Engineer: The target is the YopX protein from Fulvivirgaceae: MDTNFYLPRKLLFKAWNKETKLLMRLDSMECIKGELVKKDHILLQFTGMYDKAGEELYEMDLVLRGTEKFVITWDGNPTAWTMMKIKDRTQQLPFTHALAKDVTRLCSYFESEKR

The starting minibinder is: GSEEEEEEELSEEQRKQKRAMVLDMMVKFFNSVMESAKENGLGDAGGKFEDLFMKHLEKFQKNPDATAAELDKMWDEFEDDMERLLEEAEEEAQ

Structure prediction before any mutation:
């Protein structure tokens, strides 16, 4: 197996609690027909990438590239992690390991929303 | 009675966590500004960025009991101030 195409990857998640407005590592959930579900939570997947300081990068994280803010999203077309500029959604880049080394994680987008 | 709950009122623990998050974001944003300034030839403005950061940090430290809304406002004002200063430095460097 080690000499084949299969390279195991970490399956890590954070969960945004819509009720308490807190972001935490996922500690429990249900799995229904292969779909992970946690009532009243939004599950956010680890991208497998780390920022320039070595912090884990998750789905919907706000990051800085230089002084500009981007959000890391899953895009169904082209079916990849992307880095979308907050102030101009038309500016999107494929999010790669090389690009991850140039960003700094700020917080989750959900944590940045005003109450 | 079903009175509306104050969804913006955080527990003391949640408030302290948010406060720590905002401080961490301020430090990270400041460091990114300083790095970007050096890379883009704006190093002469570095002292101005440091002065502005220290001004906001002092305001932050003097308000240990800031509410969630006040913390959001402190972050917004910090970000706006840094962006404005960066624009000024870029214009001077033209």
């Amino acid at each position: 197996m080690d000499t084949n195409f299969y390279l195991p990857r970490k399956l890590l998640f954070k969960a945004w609690n819509k009720e308490t407005k807190l972001l935490m590592r996922l500690d429990s959930m249900e799995c229904i027909k292969g779909e992970l579900v946690k009532k009243d939570h939004i599950l956010l997947q680890f991208t497998g990438m780390y920022d320039k300081a070595g912090e884990e990068l998750y789905e919907m994280d706000l990051v800085l590239r230089g002084t500009e803010k981007f959000v890391i999203t899953w895009d169904g077309n082209p079916t990849a992690w992307t880095m979308m500029k907050i102030k101009d959604r038309t500016q999107q880049l494929p999010f790669t390991h090389a690009l991850a080394k140039d960003v700094t994680r700020l917080c989750s987008y959900f944590e940045s929303e005003k109450r | 009675g079903s009175e509306e709950e104050e969804e913006e009122e955080l527990s003391e623990e949640q408030r302290k966590q948010k406060r720590a998050m905002v401080l961490d974001m301020m430090v990270k944003f400041f460091n990114s500004v300083m790095e970007s300034a050096k890379e883009n030839g704006l190093g002469d403005a570095g002292g101005k960025f440091e002065d502005l950061f220290m001004k906001h940090l002092e305001k932050f430290q003097k308000n240990p009991d800031a509410t969630a809304a006040e913390l959001d406002k402190m972050w917004d004002e910090f970000e706006d101030d840094m962006e404005r200063l960066l624009e000024e430095a870029e214009e001077e460097a033209q």

The structures and binding effects are all predictions, not measurements, and may be mistaken.

The first candidate puts E7H and S32R in the binder's first helix. True or false: it would outperform the starting design.

Analyst: False, it is predicted to underperform. Binder Ser32 only brushes the target's Leu64, Gly66, Thr67 and Thr104. The much longer Arg32 lies against Thr104 and forms a salt bridge with target Glu55, but the binder sits differently. His7 loses Glu7's faint touch on target Arg115. A new salt bridge need not mean a better interface, and neither mutation is kept.

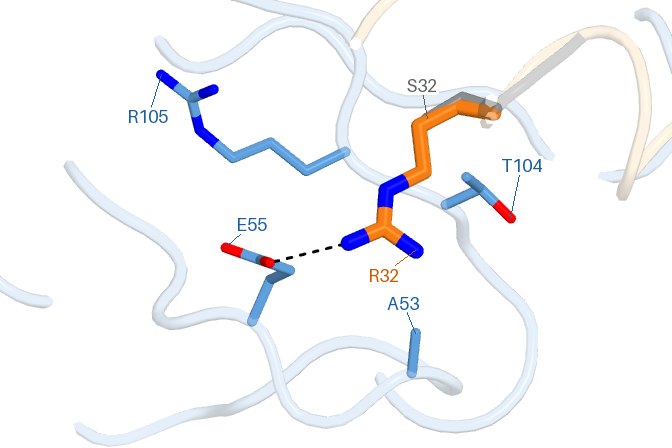
S32R near target Glu55 and Thr104, with the old binder laid onto the new pose, the old side chain gray, the new one orange and target residues blue. These views use one predicted model apiece and draw its polar contacts as dashes; only those that persist from model to model count as bonds in the text.

Engineer: If S32G went into the first helix and E79I into the third, would the complex be more or less stable?

Analyst: Far less stable, by prediction, with no reliable placement of the binder. Isoleucine cannot replace binder Glu79's salt bridge with target Lys69, and glycine tends to loosen helices. Either could be responsible.

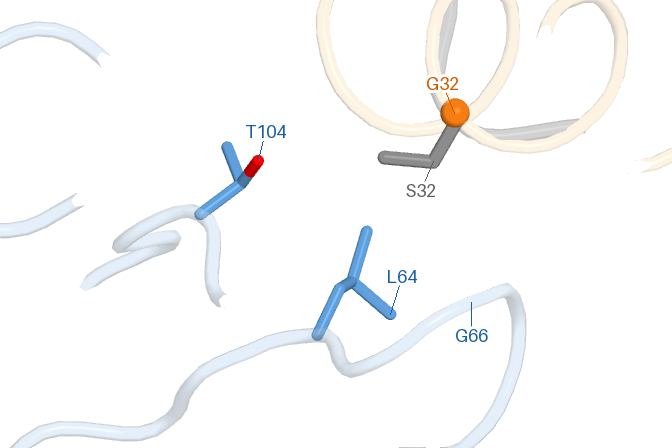
S32G near target Leu64, Gly66 and Thr104, with the variant laid onto the earlier pose.

Engineer: Judge K28V and E35Y in the first helix with D72E in the third: does binding drop?

Analyst: Yes, predicted binding drops sharply. In the starting binder, Lys28 pairs with target Glu55 and hydrogen-bonds to the backbone of Arg105, Glu35 pairs with target Lys52, and Asp72 rests against target Lys114. Valine and tyrosine remove the charges behind those pairings, a plausible cause, though the new arrangement is too uncertain to read.

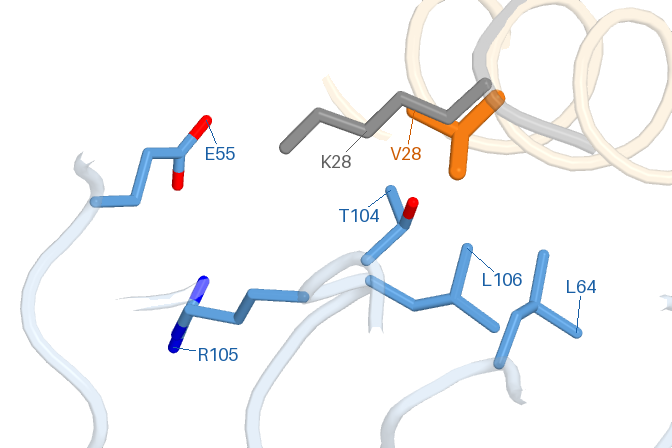
K28V near target Glu55, Thr104 and Arg105, with the variant laid onto the earlier pose.

Engineer: True or false: M25L with V33I, both in the first helix, would outperform the running best.

Analyst: False, it is expected to bind less well. Binder Met25 nestles against target Leu106 and Cys107, and binder Val33 against target Thr67. Both replacements stay hydrophobic, yet no dependable binding position emerges. Shape may matter here as well as hydrophobicity.

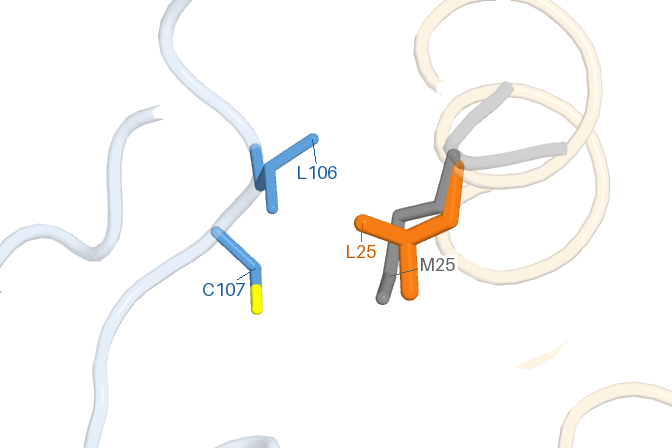
M25L beside target Leu106 and Cys107.

Engineer: With Q14R and M25Q in the first helix, would the complex be more or less stable?

Analyst: Less stable, as modelled. Binder Arg14 keeps glutamine's contact with target Leu22, adding Lys21 and a hydrogen bond to the Thr20 backbone. But binder Gln25 holds only target Leu106, losing Cys107, and the binder's Val33 and Glu83 part from target Thr67 and Lys87. A polar amide on a hydrophobic patch may cost more than the arginine adds.

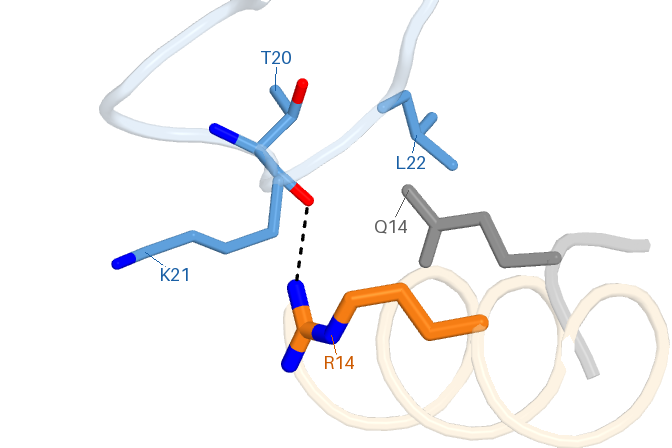
Q14R beside target Thr20, Lys21 and Leu22.

Engineer: Judge S32Y in the first helix with D72Y and E79V in the third: does binding drop?

Analyst: Yes, computed binding falls steeply, and where the binder sits becomes unclear. Tyrosine may be too bulky for the place of binder Ser32. The other mutations strip away the acids facing target Lys114 and Lys69, so crowding and lost charge pairing are both possible causes.

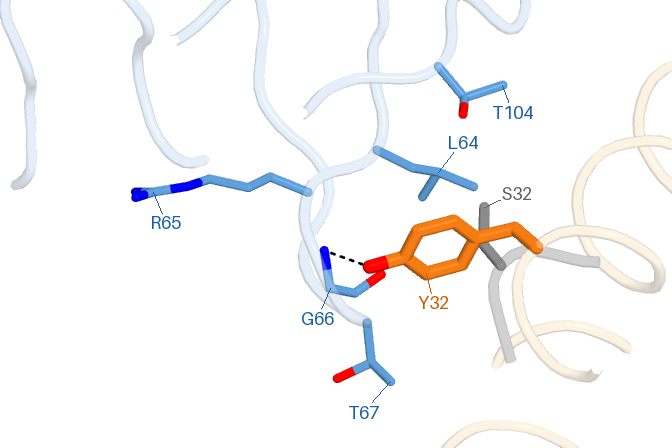
S32Y near target Leu64, Gly66, Thr67 and Thr104.

Engineer: True or false: L10K and M25Q in the first helix, plus E83D in the third, would beat the running best.

Analyst: False, it is predicted to fall far short, without a trustworthy bound structure. Binder Leu10 lies against target Arg115, where a lysine could be repelled. Gln25 again brings polarity to a hydrophobic contact, and Asp83 may be too short for Glu83's salt bridge with target Lys87. The starting design remains the running best.

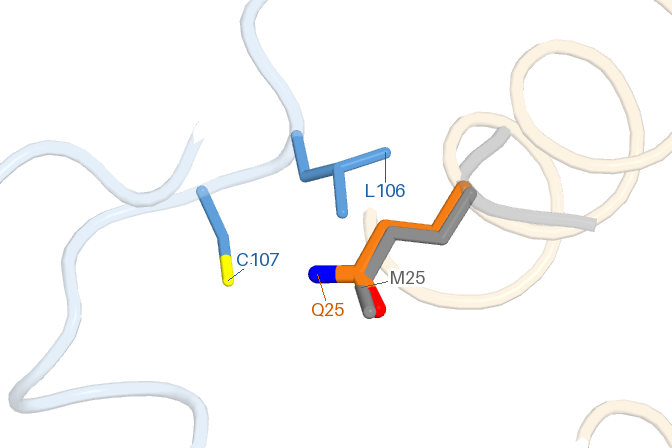
M25Q beside target Leu106 and Cys107.

Engineer: If K18R went into the first helix and G46R into the second, would the complex be more or less stable?

Analyst: More stable, by prediction. Binder Lys18 sits near the like charge of target Arg115. Arg18 does too, but it also hydrogen-bonds to the backbone of target Glu111. The binder's Leu10 and Glu13 pick up target Thr20 and Leu22, while its Val33 leaves Thr67. Position 46 has no lasting target contact either way, though replacing glycine may steady its helix. The credit cannot be divided, and both mutations carry forward.

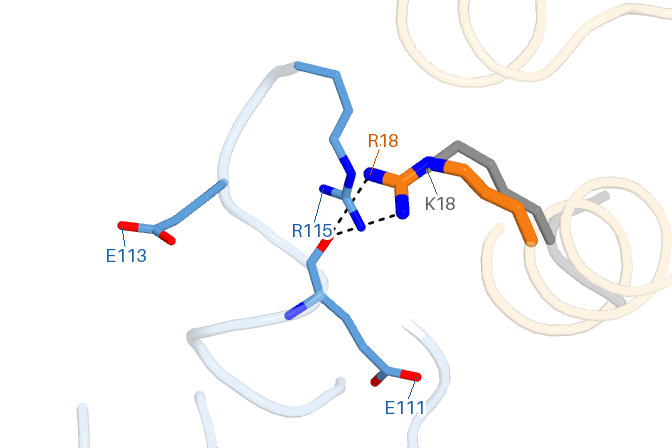
K18R near target Glu111, Glu113 and Arg115.

Engineer: Judge M25I with F29Y, both in the first helix: does binding drop?

Analyst: No, predicted binding climbs. Binder Ile25 covers target Leu106 and Cys107 as methionine does. Binder Tyr29 keeps phenylalanine's contact with target Leu64 but not Thr67, and the binder's Trp75 now meets target Ser112 and Lys114. The stiffer, branched isoleucine may fit this patch in a way leucine does not, though each comes with a different partner mutation. Both changes join the running best.

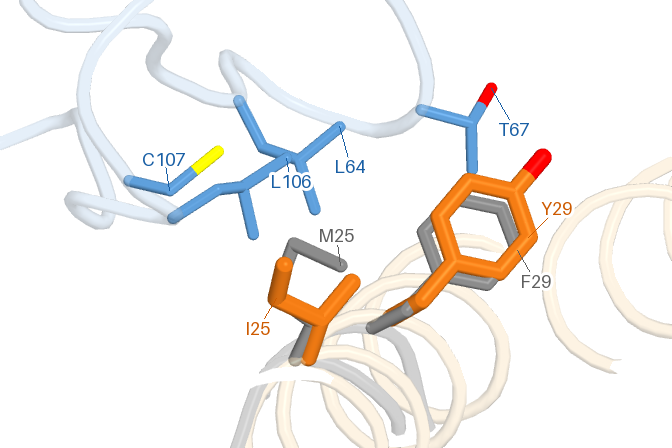
M25I and F29Y beside target Leu64, Thr67, Leu106 and Cys107.

Engineer: True or false: Q14R and M21I in the first helix, with A68M in the third, would outperform the running best.

Analyst: False, the two are predicted to roughly tie. Binder Gln14 already bonds to the target's Thr20 backbone, and arginine keeps that while trading Leu22 for Lys21. Binder Ile21 touches target Cys107 and Glu111 just as Met21 does, and position 68 makes no steady contact. Small gains elsewhere come with binder Ile25 losing Cys107. Nothing is kept.

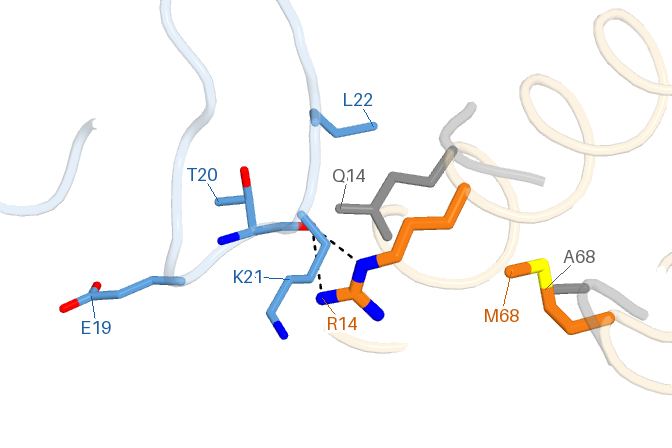
Q14R and A68M, with target Thr20, Lys21 and Leu22.

Engineer: With E13L, A20K and S36I in the first helix, would the complex be more or less stable?

Analyst: More stable, as computed. Binder Glu13 has no steady contact in the running best, whereas Leu13 settles against target Leu22. Binder Ser36 grazes target Thr67, whereas Ile36 rests on Gly66. Position 20 stays off the target. The binder's Arg18 also gains target Arg115 and the Glu113 backbone, and its Tyr29 reaches Thr67. Added hydrophobic contact toward both ends of the helix is a likely reason, and all three mutations carry forward.

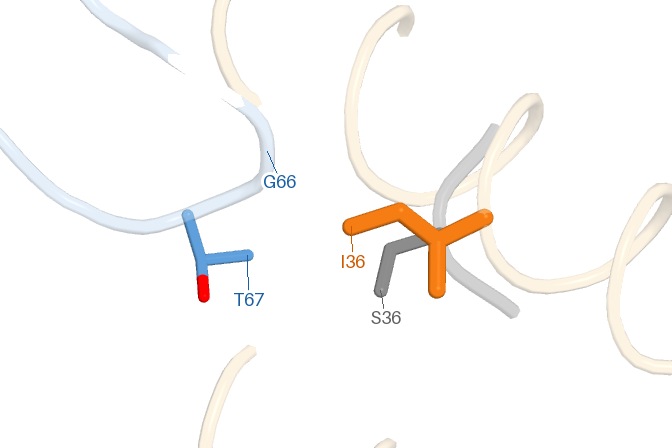
S36I beside target Gly66 and Thr67.

Engineer: Judge Q17E in the first helix with D72K and E79D in the third: does binding drop?

Analyst: Yes, it is predicted to drop a long way. Binder Asp72 lies against target Lys114 and bonds to the Arg115 backbone. Lys72 moves to Ser112 and the Glu113 backbone, which binder Arg18 lets go. Binder Asp79 keeps the salt bridge to target Lys69 and even adds Lys114, while Glu17 loses a faint touch on target Leu22. Reversing a charge beside the target's basic tail may hurt, but that change is not isolated.

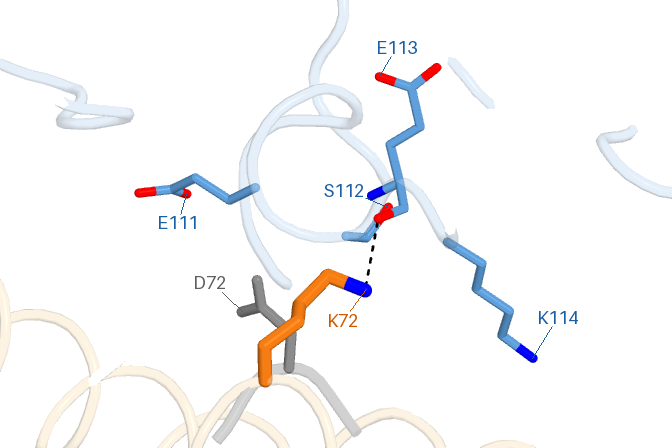
D72K near target Ser112, Glu113 and Lys114, with the old binder laid onto the new pose.

Engineer: True or false: S2V with L23G, both in the first helix, would outperform the running best.

Analyst: False, their expected binding is about equal. Neither binder position holds onto the target before or after, which may be why even a glycine is tolerated. The running best stays.

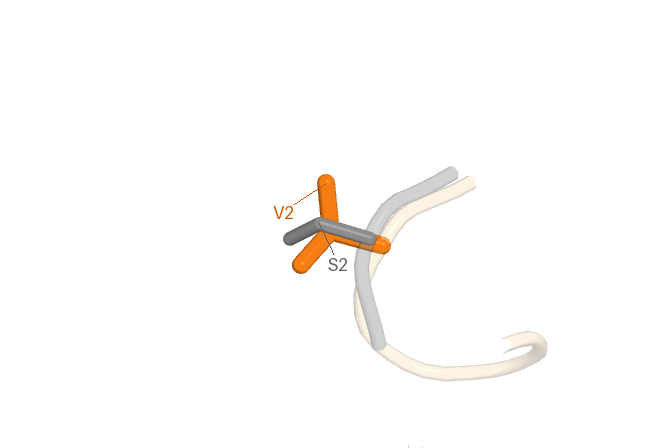
S2V, with no target residue close enough to draw.

Engineer: If I25A went into the first helix and D72E into the third, would the complex be more or less stable?

Analyst: Much less stable, by prediction. Binder Ala25 hardly reaches target Leu106 and loses Cys107, probably leaving a gap. Binder Glu72 keeps aspartate's charge and its contact with target Lys114, but not the bond to the Arg115 backbone. The binder's Arg18 and Ala68 also stop resting on Arg115, and Arg18 loses its bond to target Glu113. Side-chain length may matter at both sites.

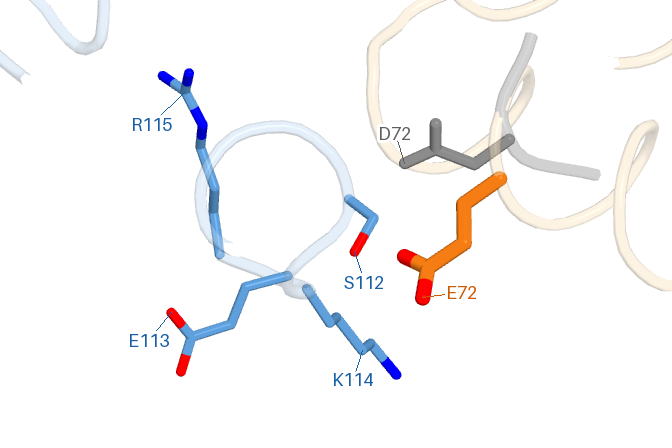
D72E near target Lys114 and Arg115.

Engineer: Judge E4D with Q14R, both in the first helix: does binding drop?

Analyst: No, modelled binding holds steady. Binder position 4 stays clear of the target. Arg14 preserves the bond to the target's Thr20 backbone and touches Leu22, but nears the like charge of Arg115. Meanwhile binder Leu13 loses Leu22 and binder Asp72 slips off Lys114. Gains and losses may cancel, and neither mutation is kept.

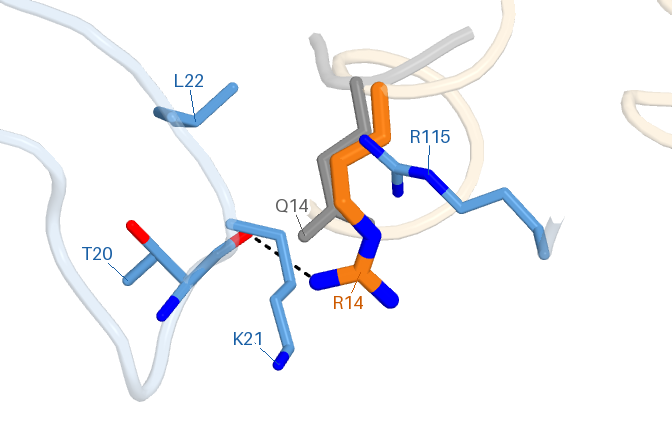
Q14R near target Thr20, Leu22 and Arg115.

Engineer: True or false: E7P in the first helix with A68M in the third would outperform the running best.

Analyst: False, the prediction is roughly a tie. Binder position 7 has no stable contact as glutamate or proline. Binder Ala68 rests against target Arg115, which the larger methionine only skims. The binder's Arg18 and Trp75 also lose their packing against target Arg115 and Leu62. The contacts don't explain why this costs so little, and the running best is unchanged.

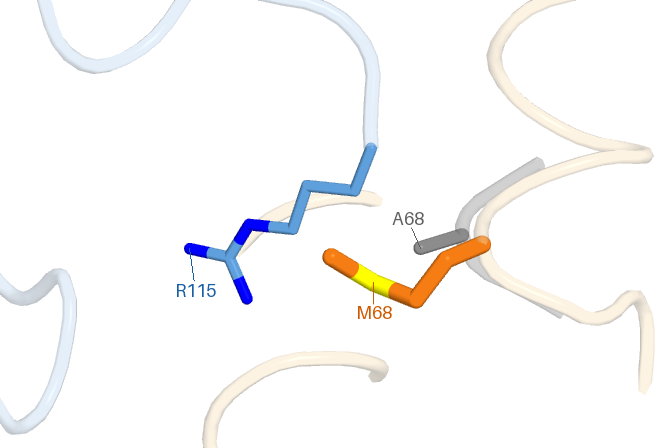
A68M beside target Arg115.

Engineer: Which design is best overall?

Analyst: The one carrying E13L, K18R, A20K, M25I, F29Y, S36I and G46R. It is predicted to bind far better than the start, with a confidently modelled interface. Its sequence is: GSEEEEEEELSELQRKQRRKMVLDIMVKYFNSVMEIAKENGLGDARGKFEDLFMKHLEKFQKNPDATAAELDKMWDEFEDDMERLLEEAEEEAQ

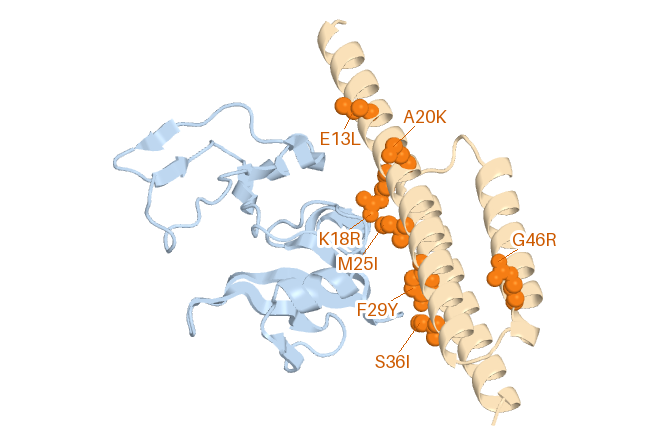
The whole final complex, with the target pale blue, the binder pale orange and side chains that differ from the start as orange spheres.

Engineer: What does this target want from a binder?

Analyst: The predictions favor a largely hydrophobic face along the binder's first helix: Leu13 on target Leu22, Met21 and Ile25 around target Leu106 and Cys107, Tyr29 on target Leu64, and Ile36 on target Gly66. They favor complementary charges around it, with the binder's Lys28, Glu35, Asp76 and Glu79 facing the target's Glu55, Lys52, Lys114 and Lys69, respectively. Binder Gln14 bonds to the target backbone at Thr20, while binder Arg18 and Asp72 hold the backbone of the target's tail and the aromatic Trp75 covers target Leu62 and Ser112.

They disfavor candidates with a polar or tiny residue at binder position 25, those that remove the charges of Lys28 and Glu35, and those that replace Ser32, Asp72 or Glu79, even swapping one acid for another. Candidates with arginine at 14 or methionine at 68 show no predicted gain. Because every candidate combines mutations, these preferences for single positions remain inferences.